User: The target is a Co-chaperone DjlA N-terminal domain-containing protein from Campylobacterota, and the binder is a nanobody.

Target: MLLMKLSSEEKFAFLQLAQYVAKLDGEYGPKEREVIEEYCTEMGIENVEINMELFDLDTLLSIFKSPKSQKIAILALMVLVHIDDKYGIYEHKVMYKIAQIFKLDETKMHLFSMWGKAGSALYEQALVFTER

Starting design: QVQLVESGGGLVQAGGSLRLSCAASRRPLSNYDVAWFRQAPGKEREFVAKIVLVLDLETYGDSVKGRFTISRDKGKNTVYLQMDSLKPEDTAVYYCAARAKTSRDDSERTFAYWGQGTQVTVSS

A model of the two together, with the target as the first chain:
């Protein structure tokens, strides 16, 4: 991913977004946890658990200052929401809400989602190839 | 901690309508999931409806789909349950519940904050 290009503030904000999105099913599974750990390794940060009582989506998204960093975040989240083919109405609404708050052109979100689905599938395939 | 107070319960004839209110204080509801649950005498507590306020996404229990509508009033920090075409089977204590997260899980155990309940009685 391009997560190394995020600022220090943006890396910690991205981790909180990733945990928020992964928990839409109540509890996130081992694959989502593993992807989040891989993201933390790339960003050079510890996986600190989010406090949902203090979570505010608008405040968190305001940390991402440029269209480039906003798209980096969206693409990495799109990989995460497609793990185990779990992309549904909740994931759709969350991802489009993020794009709306960023004021990005929503017409490209379908393309980013297709890219995320492909990325998720390649990651899962690589796990199969390397663990046998 | 958010505090929840239900109101609007009462006695109504079958086929009638009621609107329940869940007024929140101490915290704005804007980032909460808010749900209605109900418990009839001798029965387990049952999921009725939920609004995911971050997403403006509403879900309903199968027994109330098409008859009940959950909504919010942004200015009053209040969530409503409009109950139409009421049946005697809808007789229960109705509880408002909230949680500080976004989730598709409708289990009552995932909700941290609860009101004290309001009685709805539907006569035949």
């Amino acid at each position: 991913m391009l997560l190394m290009k995020l600022s220090s503030e943006e890396k910690f904000a991205f981790l909180q977004l990733a945990q928020y999105v992964a928990k839409l099913d109540g509890e996130y599974g081992p694959k989502e946890r593993e992807v989040i750990e891989e993201y933390c390794t790339e960003m050079g940060i510890e996986n600190v658990e989010i406090n949902m009582e203090l979570f505010d989506l608008d405040t968190l998204l305001s940390i991402f200052k440029s269209p480039k960093s906003q798209k980096i975040a969206i693409l990495a989240l799109m990989v995460l929401v497609h793990i185990d083919d779990k992309y549904g109405i909740y994931e759709h609404k969350v991802m489009y809400k993020i794009a709306q708050i960023f004021k990005l052109d929503e017409t490209k979100m379908h393309l980013f989602s297709m890219w995320g689905k492909a990325g998720s599938a390649l990651y899962e395939q690589a796990l199969v190839f390397t663990e046998r | 901690q958010v505090q929840l107070v239900e109101s609007g319960g009462g006695l109504v004839q079958a086929g009638g309508s009621l609107r329940l209110s869940c007024a929140a204080s101490r915290r704005p509801l804007s980032n909460y999931d808010v749900a209605w649950f109900r418990q009839a005498p001798g029965k387990e507590r049952e999921f009725v409806a939920k609004i995911v306020l971050v997403l403006d996404l509403e879900t309903y229990g199968d027994s109330v789909k098409g008859r009940f509508t959950i909504s919010r009033d942004k200015g009053k920090n209040t969530v409503y349950l409009q109950m139409d075409s009421l049946k005697p089977e809808d007789t229960a204590v109705y509880y408002c519940a909230a949680r500080a997260k976004t989730s598709r899980d409708d289990s009552e155990r995932t909700f941290a904050y609860w009101g004290q309940g309001t009685q709805v009685t539907v006569s035949s």

How does this design sit on the target?

Reply: Every structure and outcome here is computed, not measured. With each chain numbered sequentially, CDR3 places T102 against target Y20, L24 and Y90, while R104 forms salt bridges with target D25 and E91. In CDR2, L55 and L57 cover the target helix bearing Y90, K93 and V94. Binder Y113 and N31 hydrogen-bond to target E53 and D56, respectively.

User: Is the interaction likely to be reinforced by L57T, T59R and Y113L?

Reply: No, it is predicted to be severely undermined. In the incumbent, our best design so far, L57 rests on target Y90 and K93, T59 grazes target Y90, and Y113 bonds to target E53. The candidate has no reliable pose, and no single substitution can be blamed.

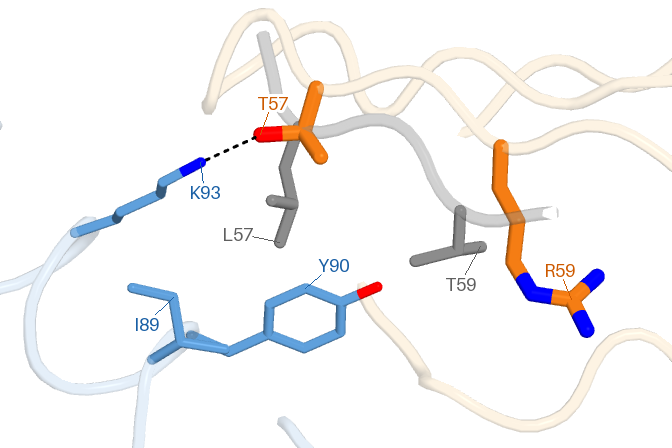
L57T and T59R near target I89, Y90 and K93, with old side chains gray, new ones orange and target residues blue. These views use one predicted model apiece and draw its polar contacts as dashes; the text follows the consensus of the predictions, so the two can differ.

User: Does S103T cost us anything in binding?

Reply: Yes, some predicted binding is lost. Serine hydrogen-bonds to the backbone of target L24, whereas threonine only brushes that region. Binder N31, V52 and L57 also lose contacts, suggesting that the added methyl shifts the fit in this setting.

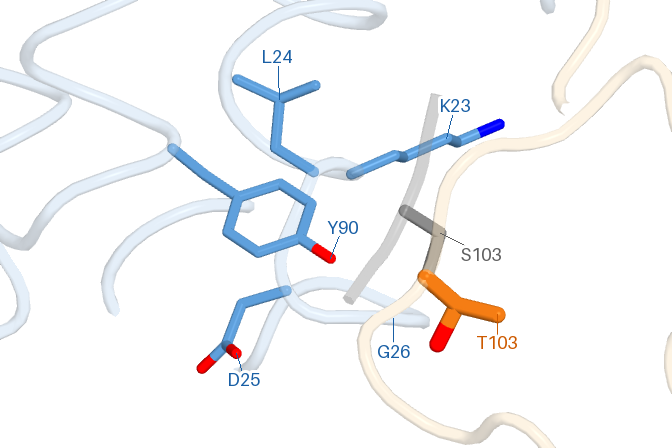
S103T beside target K23, L24, D25, G26 and Y90.

User: Does L55G make the association less stable?

Reply: Yes, the modelled association becomes far less stable. Leucine lies against target K93 and V94, and with glycine no convincing pose emerges. Removing the side chain probably takes away essential nonpolar contact with this helix.

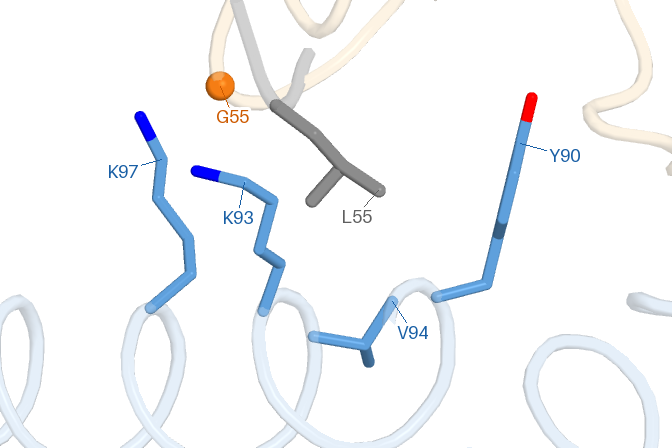
L55G laid onto the incumbent's pose, with target Y90, K93, V94 and K97.

User: If the L55I variant were made, would it lose grip on the target?

Reply: No, its predicted grip stays about the same. Isoleucine still covers target K93 and V94 and adds Y90, though binder S103 loses its hydrogen bond. An equally large hydrophobic side chain seems adequate, but the incumbent stays.

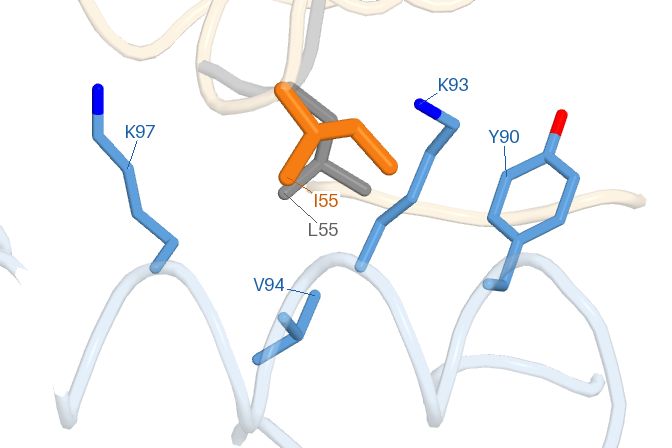
L55I beside target Y90, K93, V94 and K97.

User: Would a candidate with L57V, S103G and Y113K beat the incumbent?

Reply: Probably not; it is predicted to fall far short. It shortens the leucine on target Y90 and K93 and removes the hydroxyls that bond to target L24 and E53. No dependable pose remains, and the individual effects cannot be separated.

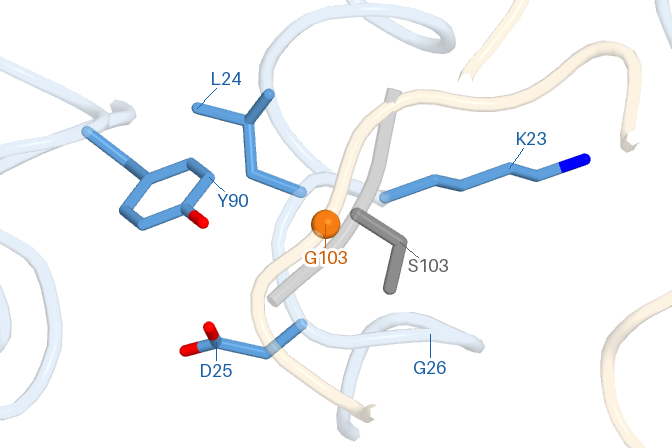
S103G near target K23, L24, D25, G26 and Y90.

User: Is the V54I variant a stronger binder than the incumbent?

Reply: No, they are computed to be about equivalent, so valine stays. A backbone hydrogen bond to target K97 gives way to packing against target L57, perhaps an even trade.

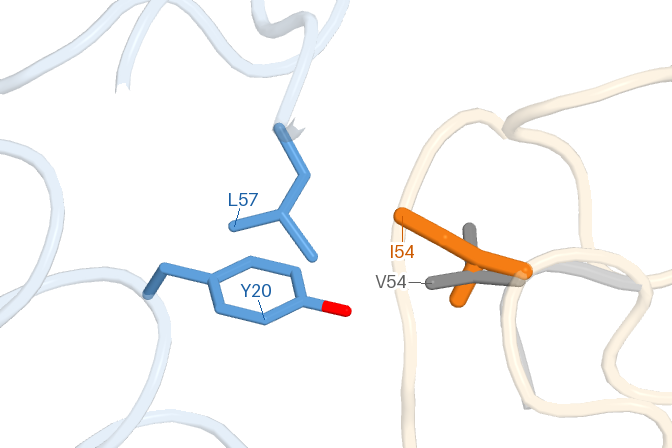
V54I with target Y20 and L57.

User: Is R104M likely to reinforce the interaction?

Reply: No, it is expected to undermine it badly. Arginine pairs with target D25 and E91, lies against Y90 and makes a backbone hydrogen bond with L24. With methionine, the nanobody cannot be placed confidently, suggesting that this acidic patch needs a positive charge.

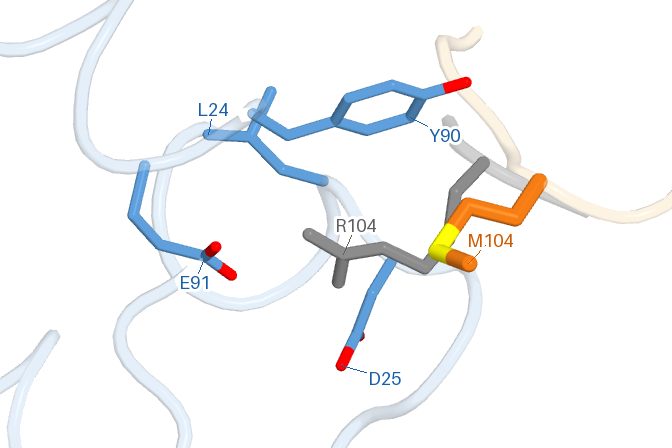
R104M among target L24, D25, Y90 and E91.

User: Do L57F, K101Q and S103T together cost us any binding?

Reply: No, this candidate gains predicted binding and becomes the incumbent. F57 keeps the packing on target Y90 and K93. Q101 settles against target K23 and M52, where lysine only skimmed M52, and T103 bonds to the backbone of target G26 as well as L24. Elsewhere, binder V54 meets target L57, and target K97 gains packing from binder L55 and a salt bridge from binder D56, while binder N31 and V52 lose contacts.

S103T alone scored worse, so either its effect depends on its neighbours or the other substitutions outweigh it.

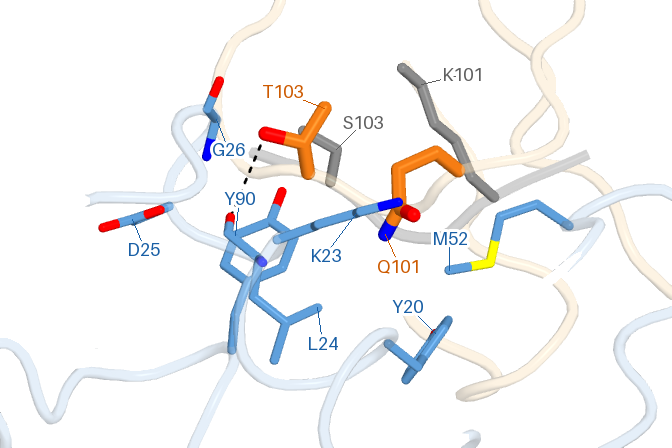
S103T and K101Q with target Y20, K23, L24, G26, M52 and Y90.

User: Do K50F, V54L and T103P make the association less stable?

Reply: Yes, much less stable in the prediction. Binder K50 hydrogen-bonds to target Y90, V54 touches target L57, and T103 holds the target backbone. Phenylalanine and proline cannot make those side-chain hydrogen bonds, which may explain the lack of a credible pose, though none of the three changes is isolated.

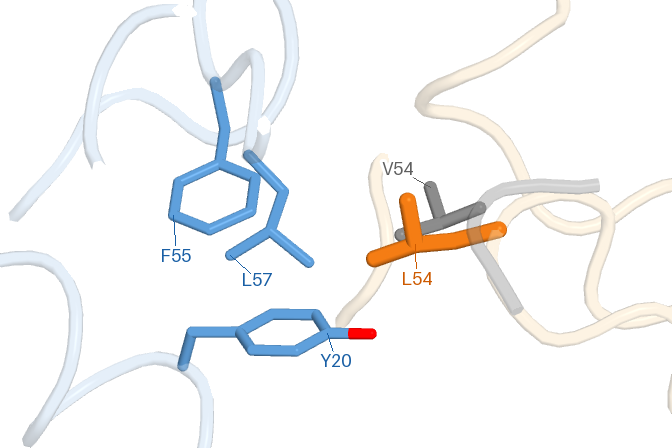
V54L near target Y20, F55 and L57.

User: Would a variant with L55W, T59R and R104E lose grip?

Reply: Yes, its predicted grip loosens sharply, leaving no trustworthy pose. Glutamate replaces the arginine paired with target E91 and plausibly repels that patch. Tryptophan may also crowd target K93, V94 and K97, while the effect of arginine near target Y90 is unclear.

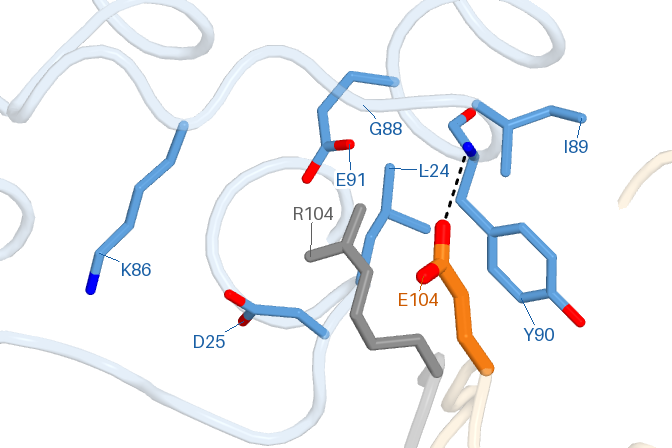
R104E with target L24, D25, K86, Y90 and E91.

User: Assuming the L55V variant were built, would it beat the incumbent?

Reply: Probably not; it is expected to fall short. Valine still touches target K93, V94 and K97, but binder D56 loses its salt bridge and T102 loses its hold on target Y20. The shorter side chain may reach the helix only by shifting the nanobody.

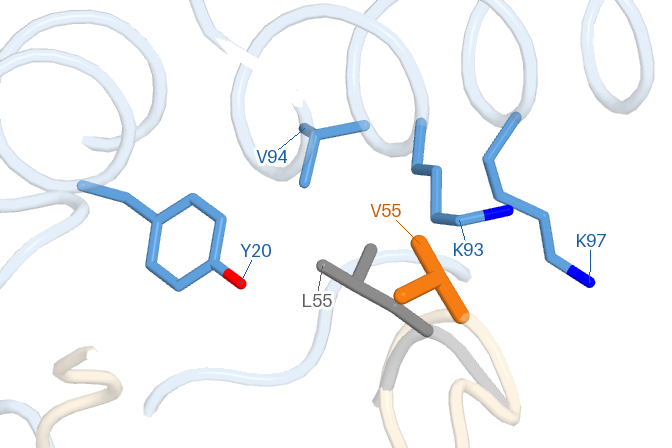
L55V with target Y20, K93, V94 and K97.

User: Is a candidate with Y32F, A100E and Y113K a stronger binder?

Reply: No, it is predicted to be weaker. Both tyrosines hydrogen-bond to target E53 and lie against it, and neither replacement keeps a lasting contact. E100 retains alanine's packing on target M52 and E53, but puts like charges together. Any of these changes could contribute.

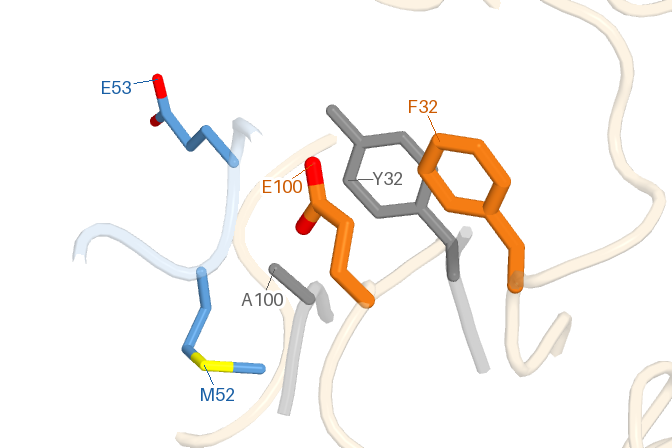
A100E and Y32F beside target M52 and E53.

User: Is the interaction likely to be reinforced by Q101Y?

Reply: No, the prediction is that it is undermined. Tyrosine keeps target M52 but trades K23 packing for Y20 and E53. Despite new hydrogen bonds from binder A100 and T103, binder N31 and Y32 lose theirs, and binder D56 loses its salt bridge. Fitting the ring seems to disturb the wider interface.

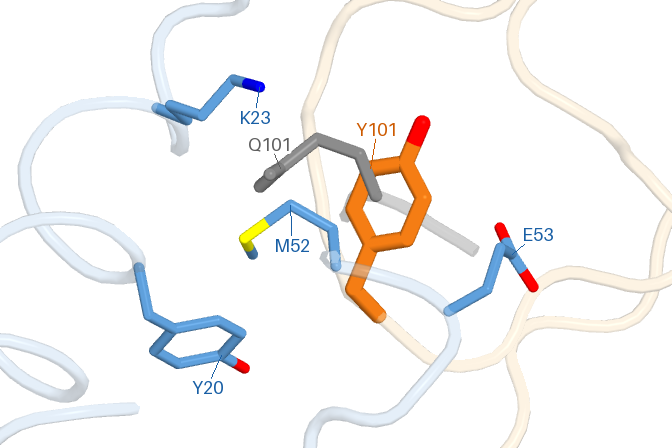
Q101Y among target Y20, K23, M52 and E53.

User: Do L53P, T103S and R104P cost us anything?

Reply: Yes, a great deal of predicted binding is lost, and the pose becomes uncertain. Binder L53 has no persistent contact, but T103 and R104 both bond to the target backbone. Proline at 104 removes the charge facing target E91 and a backbone NH, and either proline might distort its loop.

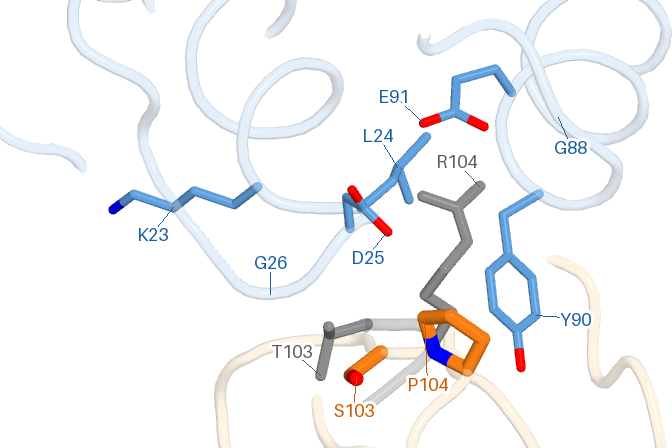
R104P and T103S near target L24, D25, G26, Y90 and E91.

User: Does Y113I make the association less stable?

Reply: Yes, computed stability drops. Isoleucine loses tyrosine's hydrogen bond and packing with target E53. Binder Y32 also loses its bond there, and binder D56 its salt bridge. New contacts from binder N31 and Q101 apparently fail to make up for the missing ring and hydroxyl.

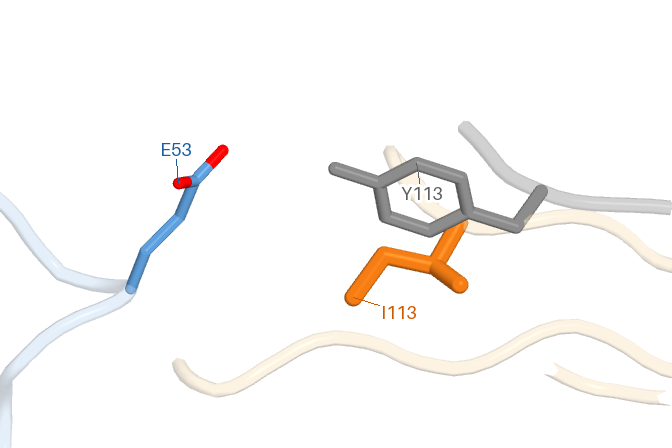
Y113I beside target E53.

User: If the V54T variant were made, would it lose grip?

Reply: No, its predicted grip tightens, and it becomes the incumbent. Threonine rests against target L57 just as valine does, so the contacts do not explain the gain. A similarly sized but more polar side chain may suit this spot.

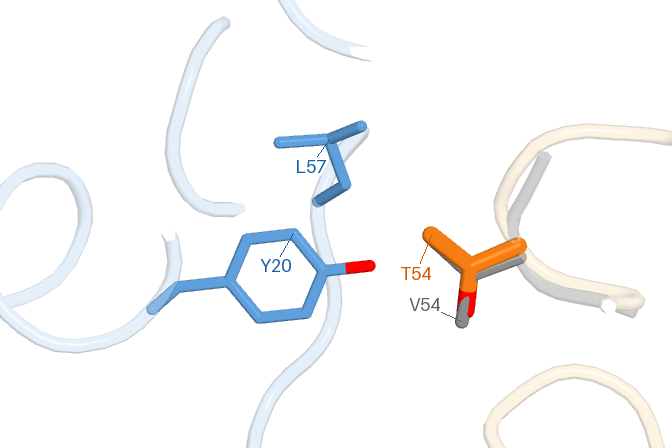
V54T with target Y20 and L57.

User: Would T102R beat the incumbent at binding the target?

Reply: Probably not; it falls far short in the prediction. Threonine nestles among target Y20, L24 and Y90, hydrogen-bonding to Y20. Arginine yields no reliable pose, probably because it is too long for that space.

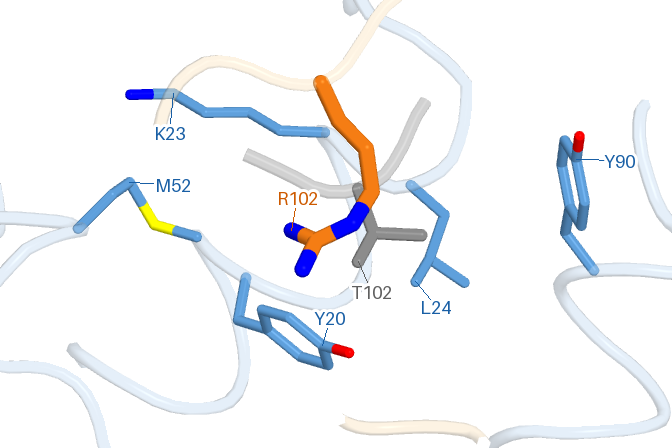
T102R among target Y20, K23, L24, M52 and Y90.

User: Is the F57L variant a stronger binder than the incumbent?

Reply: No, it is modelled as weaker. Leucine keeps contact with target Y90 but loses K93. This reversal isolates position 57 and suggests that the broader aromatic ring spans the two residues better.

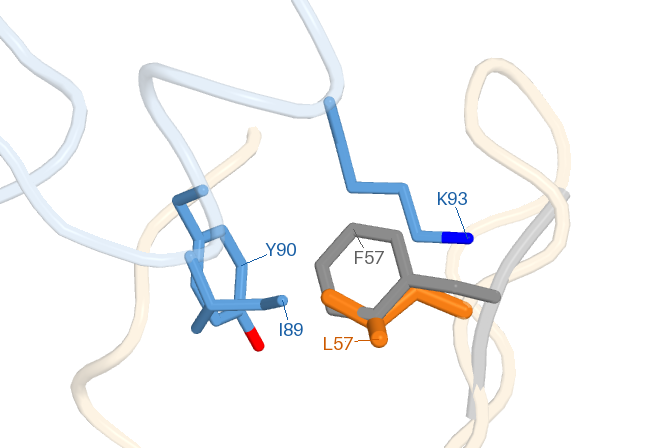
F57L beside target I89, Y90 and K93.

User: Which design comes out best, and what does this target want?

Reply: The best carries V54T, L57F, K101Q and S103T. It is predicted to bind far better than the start, with moderate confidence in the modelled interface.

Final design: QVQLVESGGGLVQAGGSLRLSCAASRRPLSNYDVAWFRQAPGKEREFVAKIVLTLDFETYGDSVKGRFTISRDKGKNTVYLQMDSLKPEDTAVYYCAARAQTTRDDSERTFAYWGQGTQVTVSS

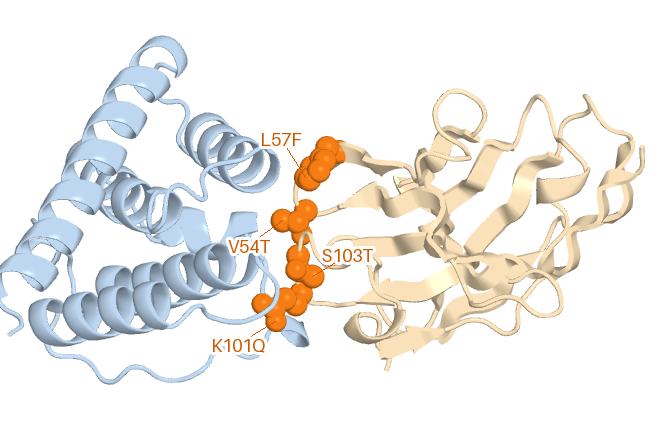
The whole final complex, with the target pale blue, the binder pale orange and side chains that differ from the start as orange spheres.

In CDR3, the predictions favor a compact threonine at 102 among target Y20, L24 and Y90, and arginine at 104 for the acidic target pair D25 and E91. Glutamine at 101 and threonine at 103 work alongside F57, though neither is shown to improve on the starting residue by itself. Tyrosine at 113, probably helped by binder Y32, holds target E53.

In CDR2, they favor leucine-sized hydrophobic bulk at 55 and phenylalanine at 57 along the target helix from Y90 to K97, with threonine at 54. Binder K50 and D56 add polar contacts to that helix, although neither is tested alone.

The predictions argue against shrinking 55, putting tyrosine at 101 or arginine at 102, removing the positive charge at 104, or giving up the hydrogen bonds to target E53. Prolines in the binding loops also look risky, though they appear only alongside other substitutions.